User: The target is a bacterial winged helix family transcriptional regulator: MKKIGIVIREIFPGLEIHLKEQTVYKDGIQIPFSHYEFFTLYYVAKHPGWVFTKKQIYEAVWKQPAENCEAVVTNTISHIRKKLDQENPKDGYIKTVVNSGYKFEA

The starting nanobody, numbered sequentially along its chain, is: QVQLVETGGGLVQPGGSLKLSCAASGSIESFNLMGWYRQAPGKQRELVATMWIDGLASSEDSVKGRFTISRDNAKNTVYLQMNSLKPEDTAVYYCNALSFGGDFRNYWGQGTQVTVSS

The predicted pose of the binder on its target:
């Protein structure tokens, strides 16, 4: 049965991503996200298990050619991780795929 | 000034098809994310489908397999092909476009009515 009545939300164990309000809840507590942080998280979370390169994320979210973009994306992911996985990094939602990029796993 | 204009709505029988279009006018701005939302009477506005500028698309589970989003970045236009329409799809359909370059910009269309009635 499809999730009838769940509108504009991605719901994972311990995490809710609300597109319309651009809000993130971790274990029921709203966590403040910048627009870049929110849309980076939303981009990867809509396709769990897919590997996205830093270039793909940068071009989609920053809408600019991906030159010298690695630090910007890495810092953004680092901020997201800290906000979502404060005490247990190995239980984090965003995984690094060495030499490839990032994927979302709930 | 940017305006989003939806077209393609109308009255259709169950099982029918419609194709919605949404064109942005008055802008040379590329949008990071374009999409379609809908609002049925007495309900909150819900996401239907989105497509990123790089072509990454997603859609709500209730419309997967029936609705297909596409976009033409050169025309700043997004489409929603709706097949196998059901009475439950009856709603006002809104276009949305987001830009993150420079200032954050969030644009909404005025909506187009889709009515699926036997």
């Amino acid at each position: 049965m499809k999730k009838i009545g769940i509108v504009i939300r991605e719901i994972f164990p311990g995490l809710e991503i609300h597109l319309k309000e651009q809000t993130v809840y971790k274990d029921g507590i709203q966590i403040p996200f910048s627009h870049y942080e929110f849309f980076t998280l939303y981009y990867v979370a809509k396709h769990p298990g897919w590997v996205f390169t830093k270039k793909q994320i940068y071009e989609a979210v920053w809408k600019q050619p991906a030159e010298n973009c690695e630090a910007v994306v890495t810092n953004t992911i680092s901020h997201i991780r800290k906000k979502l996985d404060q005490e247990n990094p190995k239980d984090g939602y965003i995984k690094t795929v060495v030499n490839s990029g990032y994927k979302f796993e709930a | 000034q940017v305006q989003l204009v939806e077209t393609g709505g109308g009255l259709v029988q169950p099982g029918g098809s419609l194709k919605l279009s949404c064109a942005a006018s008055g802008s040379i701005e590329s949008f990071n994310l374009m999409g379609w939302y809908r609002q049925a009477p007495g309900k909150q506005r819900e996401l239907v489908a989105t497509m990123w500028i790089d072509g990454l698309a997603s859609s709500e589970d209730s419309v997967k397999g029936r609705f297909t989003i596409s976009r033409d970045n050169a025309k700043n236009t997004v489409y929603l092909q709706m097949n196998s329409l059901k009475p439950e799809d009856t709603a006002v359909y809104y276009c949305n476009a987001l830009s993150f370059g420079g200032d954050f910009r969030n644009y909404w269309g005025q909506g187009t009515q889709v009515t699926v009635s036997s």

Expert: All structures and outcomes here are computed predictions, untested by experiment.

User: Can I order T50D+L98I without worrying about losing binding?

Expert: Yes, predicted binding improves, making this the reference, the design that new mutations build on. In CDR2, T50 only grazes target Y42, whereas D50 hydrogen-bonds to it. In CDR3, I98 rests on target F39 as leucine does. The new bond may explain the gain, but neither mutation is tested alone.

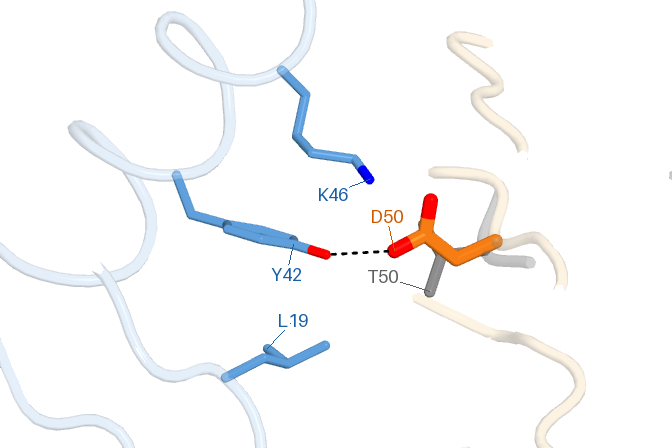
T50D, with the old side chain gray, the new one orange, and target L19, Y42 and K46 blue. These views use one predicted model apiece and draw its polar contacts as dashes; the discussion ignores those that don't recur across predictions.

User: Does F31Y bind less well than the reference?

Expert: Yes, it is predicted to. Either ring at this CDR1 position just brushes target K63, but the binder's neighboring N32 loses its hydrogen bond to that lysine, so the cost may be indirect.

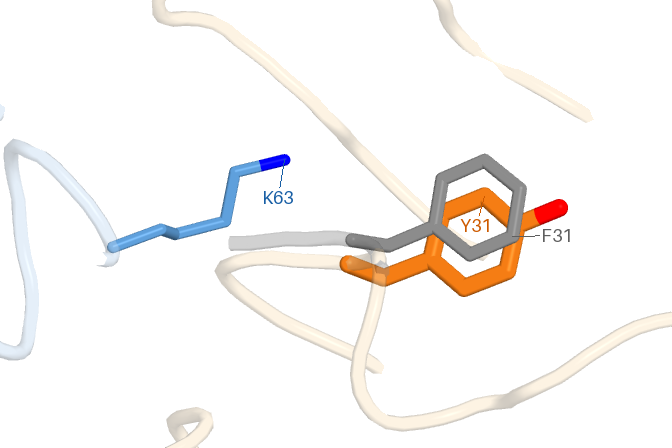
F31Y beside target K63.

User: Is S30G an improvement or a regression?

Expert: Neither; it is predicted to perform on par, so the reference stays. This CDR1 residue hydrogen-bonds to target K63 through its backbone, which glycine can do too.

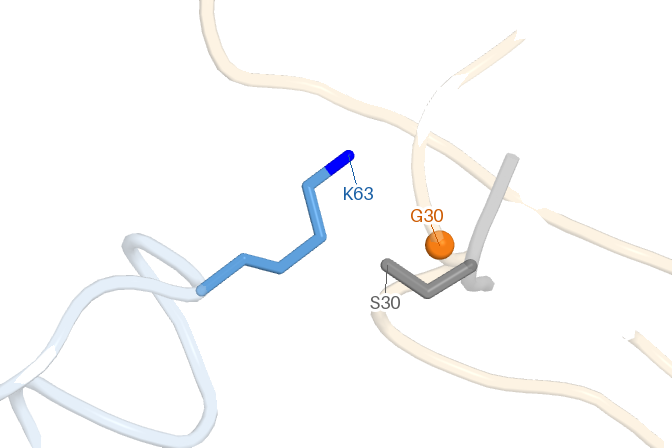
S30G beside target K63.

User: Can I order L33F without losing binding?

Expert: No, predicted binding drops sharply. L33 in CDR1 sits against target Y42, while phenylalanine only skims Y42 and L19. The larger, rigid ring probably fits this spot poorly.

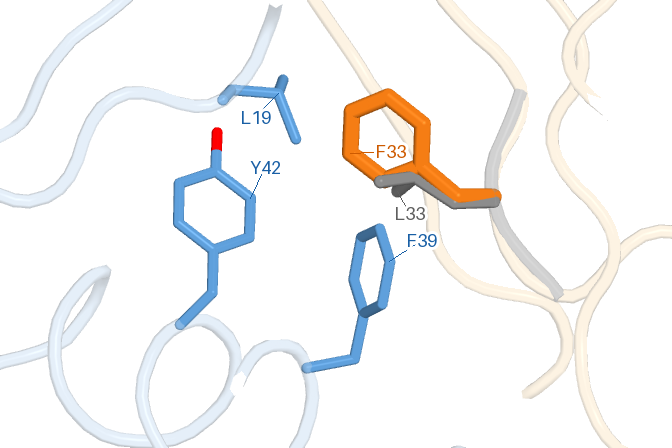
L33F with target L19, F39 and Y42.

User: Does D54N bind less well?

Expert: No, it is predicted to bind better and becomes the reference. This CDR2 residue keeps its hydrogen bond to target Y43, adds one to the Q56 backbone, and lies against E59 and A60. Unlike aspartate, asparagine can donate hydrogen bonds and brings no negative charge near target E59, which plausibly helps. Elsewhere, binder W52 gains a hydrogen bond to target H47, and binder F104 reaches target L19.

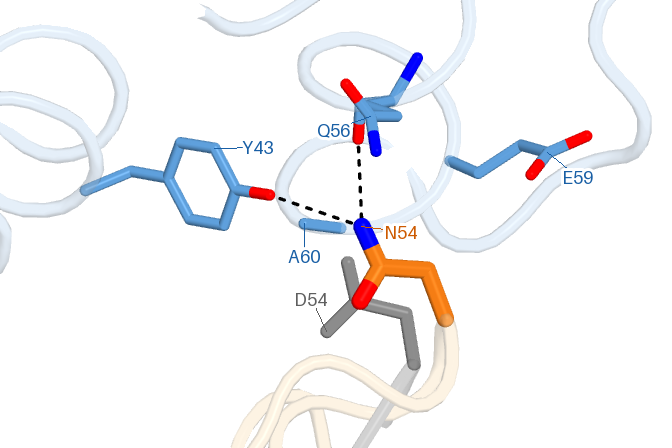
D54N with target Y43, Q56, E59 and A60.

User: Is N32K+N54F an improvement or a regression?

Expert: A large predicted regression. In the reference, N32 hydrogen-bonds to target K63 and the backbone of A60 and V61, and N54 to target Y43 and Q56. Removing both amides may undo these bonds, but the variant cannot be placed reliably, so its contacts are unknown.

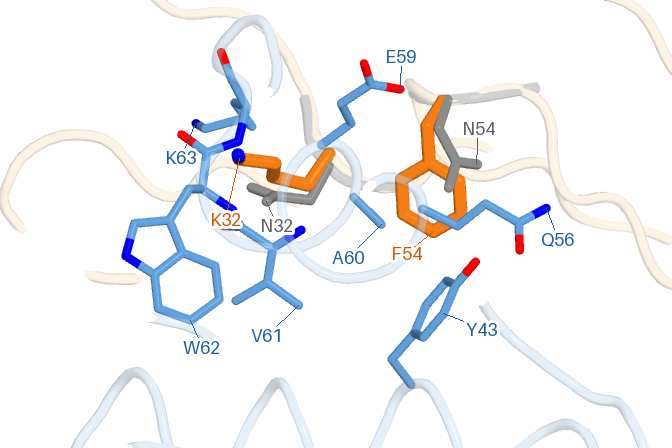
N32K+N54F laid onto the earlier pose, with target Y43, Q56, A60, V61 and K63.

User: Is L56T safe to order?

Expert: No, binding is expected to drop. L56 in CDR2 nestles among target Y43, H47, W50 and F52, and the smaller, more polar threonine keeps only W50. Reduced coverage of this aromatic patch seems costly here. Framework R45 also loses contact with target I6.

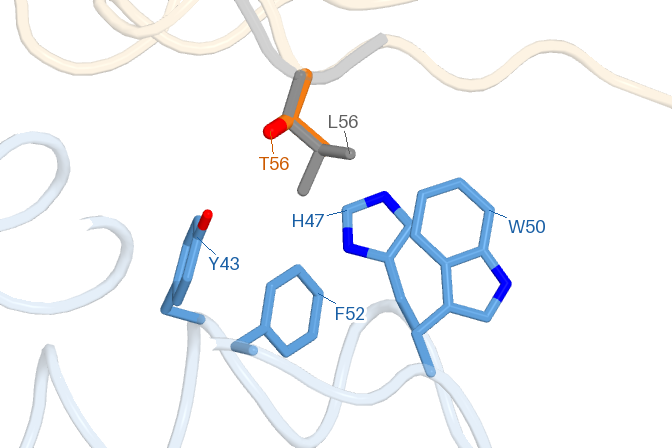
L56T with target Y43, H47, W50 and F52.

User: Does L56W+F100Y+G102A bind less well?

Expert: Yes, far less well in the prediction, and no dependable pose emerges. In the reference, L56 fills the aromatic patch, while in CDR3 F100 lies on target F39 and V61 and G102 grazes target H35. All three mutations add bulk, so crowding is possible, but none can be singled out.

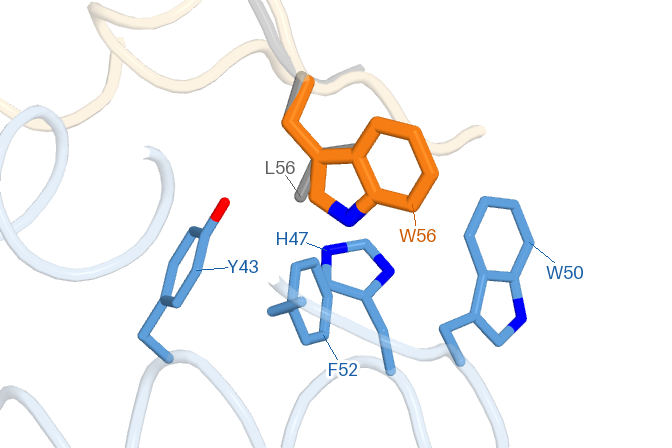
L56W with target Y43, H47, W50 and F52.

User: Is D50T+N54D+F104Y an improvement or a regression?

Expert: A predicted regression. D50 by now forms a salt bridge with target K46, while threonine makes no lasting contact. D54 gives up target Q56, E59 and A60, and binder W52 loses its bond to target H47. In CDR3, Y104 trades target L19 for H35 and hydrogen-bonds to Q22. The gains, including a salt bridge from binder E60 to target K46, apparently fail to compensate.

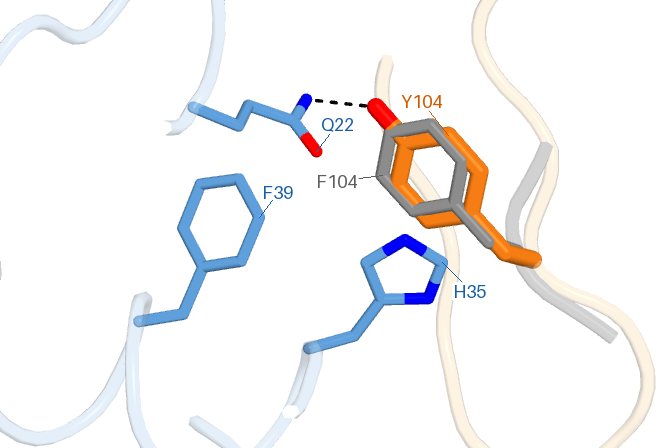
F104Y with target Q22, H35 and F39, the old binder laid onto the new pose.

User: Can I order N54V+S58Y without losing binding?

Expert: No, predicted binding falls. Valine still touches target E59 and A60 but cannot make asparagine's two hydrogen bonds, a plausible cause. In CDR2, Y58 only brushes target H47, much like serine. Binder W52 also loses target A60, though binder L33 and W108 gain contacts with target K46 and G5, respectively.

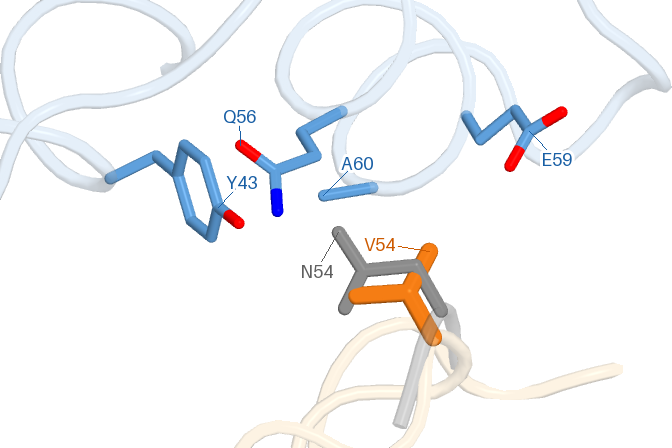
N54V with target Y43, Q56, E59 and A60.

User: Does S58L bind less well?

Expert: No, just as well by prediction, and the reference is unchanged. Serine grazes target K46 and H47, while leucine settles against H47, with no evident benefit.

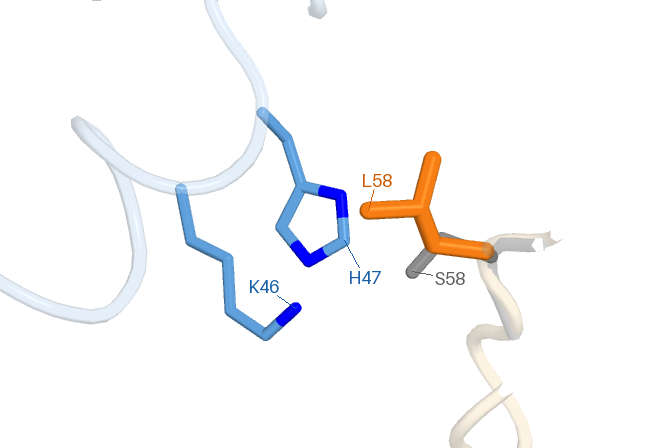
S58L with target K46 and H47.

User: Is A57T an improvement or a regression?

Expert: Neither; modelled binding is on par, so A57 stays. Both residues at this CDR2 position hardly reach target W50, and a new contact between binder L33 and target K46 makes no apparent difference.

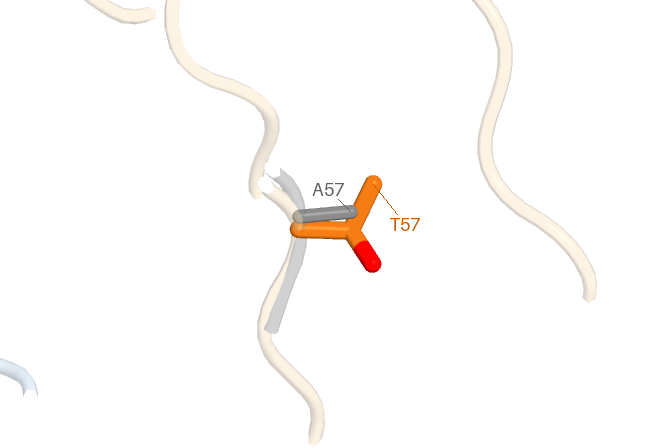
A57T, with no target residue close enough to draw.

User: Is L33I+N54V+F100Y safe to order?

Expert: No, expected binding falls steeply. Valine removes the amide that bonds to target Y43 and Q56, tyrosine adds a hydroxyl where F100 meets target F39 and V61, and isoleucine reshapes a side chain near target K46. The variant's placement is too uncertain to show which matters.

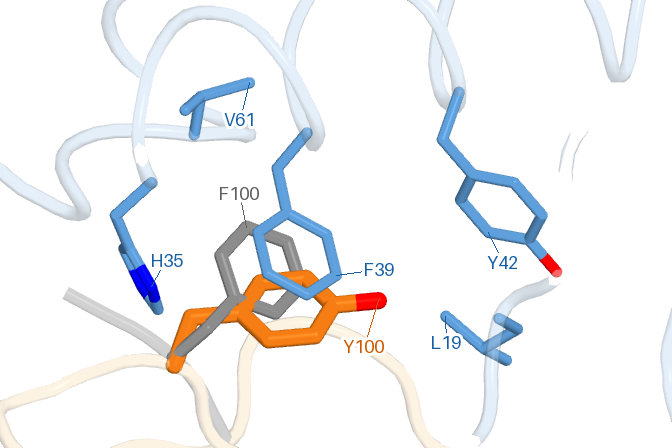
F100Y laid onto the earlier pose, with target L19, H35, F39, Y42 and V61.

User: Does G101I bind less well?

Expert: Yes, computed binding is weaker. G101 in CDR3 skims target H35, whereas isoleucine reaches target Y36, W62 and K63. However, binder N32 loses its hydrogen bond to K63, as in the F31Y round. That loss, or reduced loop flexibility, may outweigh the added contact.

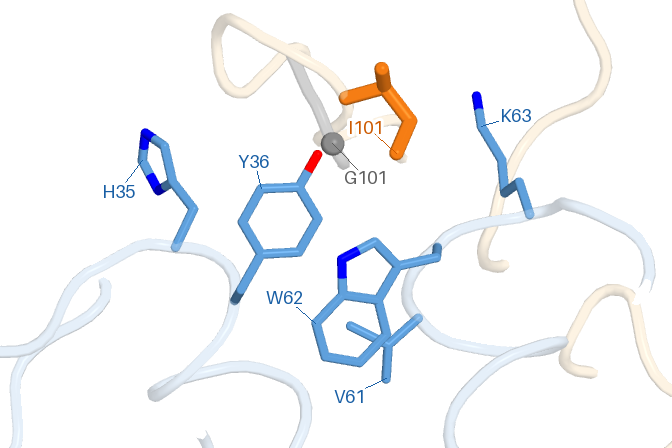
G101I with target H35, Y36, V61, W62 and K63.

User: Is N54Y an improvement or a regression?

Expert: A large predicted regression. Tyrosine leans on target E59 and K63, and the hydrogen bonds to Y43 and Q56 vanish. This single mutation suggests that the site suits a small polar group much better than a ring.

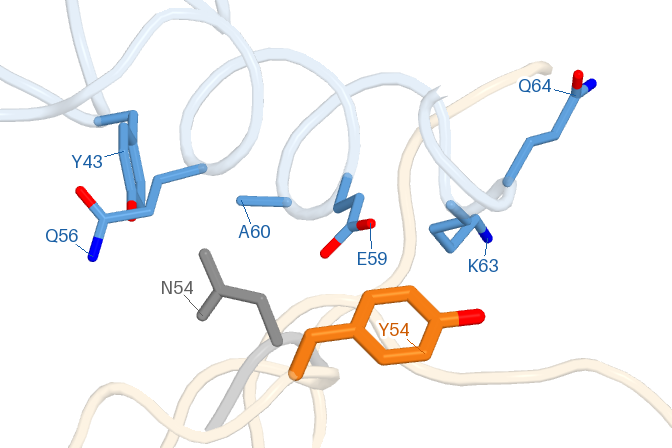
N54Y with target Y43, Q56, E59, A60 and K63.

User: Can I order L56T+S58L+R105G without losing binding?

Expert: Yes, predicted binding improves, and this becomes the reference. T56 now keeps leucine's contacts with target Y43, H47, W50 and F52 and adds a hydrogen bond to Y43. L58 rests on target H47, and binder L33 on target K46. Neither arginine nor glycine at CDR3 position 105 makes steady contact. Since L56T alone is worse and S58L alone is neutral, the mutations may cooperate, or R105G may help indirectly.

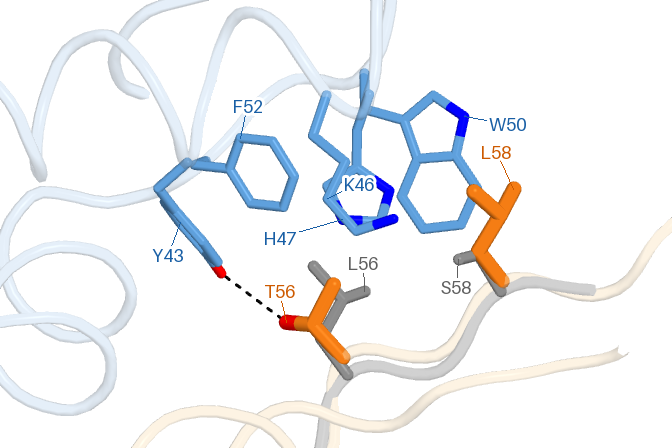
L56T+S58L with target Y43, K46, H47, W50 and F52.

User: Does D50S+L58Y+F104R bind less well?

Expert: Yes, predicted binding is far weaker, with no trustworthy pose. Serine cannot keep D50's salt bridge to target K46, tyrosine adds bulk where L58 meets target H47, and arginine puts a charge where F104 lies on target L19, Q22 and F39. Any of these could contribute.

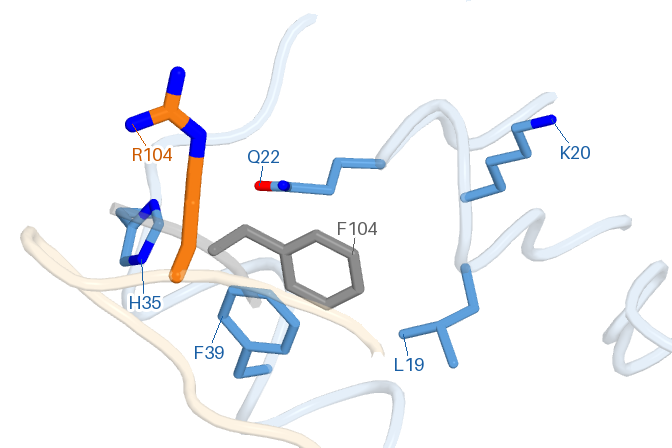
F104R laid onto the earlier pose, with target L19, K20, Q22, H35 and F39.

User: Which design is best overall?

Expert: The one carrying T50D+D54N+L56T+S58L+L98I+R105G, which has a confidently modelled interface and is predicted to bind far better than the start: QVQLVETGGGLVQPGGSLKLSCAASGSIESFNLMGWYRQAPGKQRELVADMWINGTALSEDSVKGRFTISRDNAKNTVYLQMNSLKPEDTAVYYCNAISFGGDFGNYWGQGTQVTVSS

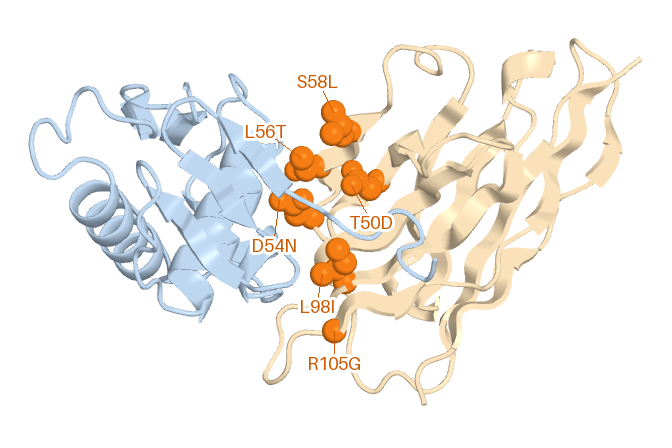
The final complex, with the target pale blue, the binder pale orange and side chains that differ from the start as orange spheres.

User: What does this target want from a binder?

Expert: The predictions favor a CDR2 with well-placed polar groups. The clearest case is asparagine at 54, bonding to target Y43 and the Q56 backbone. Aspartate at 50 pairs with target K46, though it is never tested alone. Binder W52, never varied, spans target Y42, Y43, K46, H47 and A60. Position 56 should cover the target's aromatic patch, with leucine or, alongside L58 and G105, threonine.

In CDR1, they favor leucine at 33 and an N32 that bonds to target K63 and the nearby backbone. In CDR3, F100 and F104 cover the hydrophobic surface around target F39, although their replacements appear only in combinations. Binder positions 30, 57 and 58 tolerate glycine, threonine and leucine, respectively.

The predictions argue against rings at binder positions 33 and 54, against giving up the amide at 54, and against mutations that disturb N32's bond to target K63, even when they add contact elsewhere.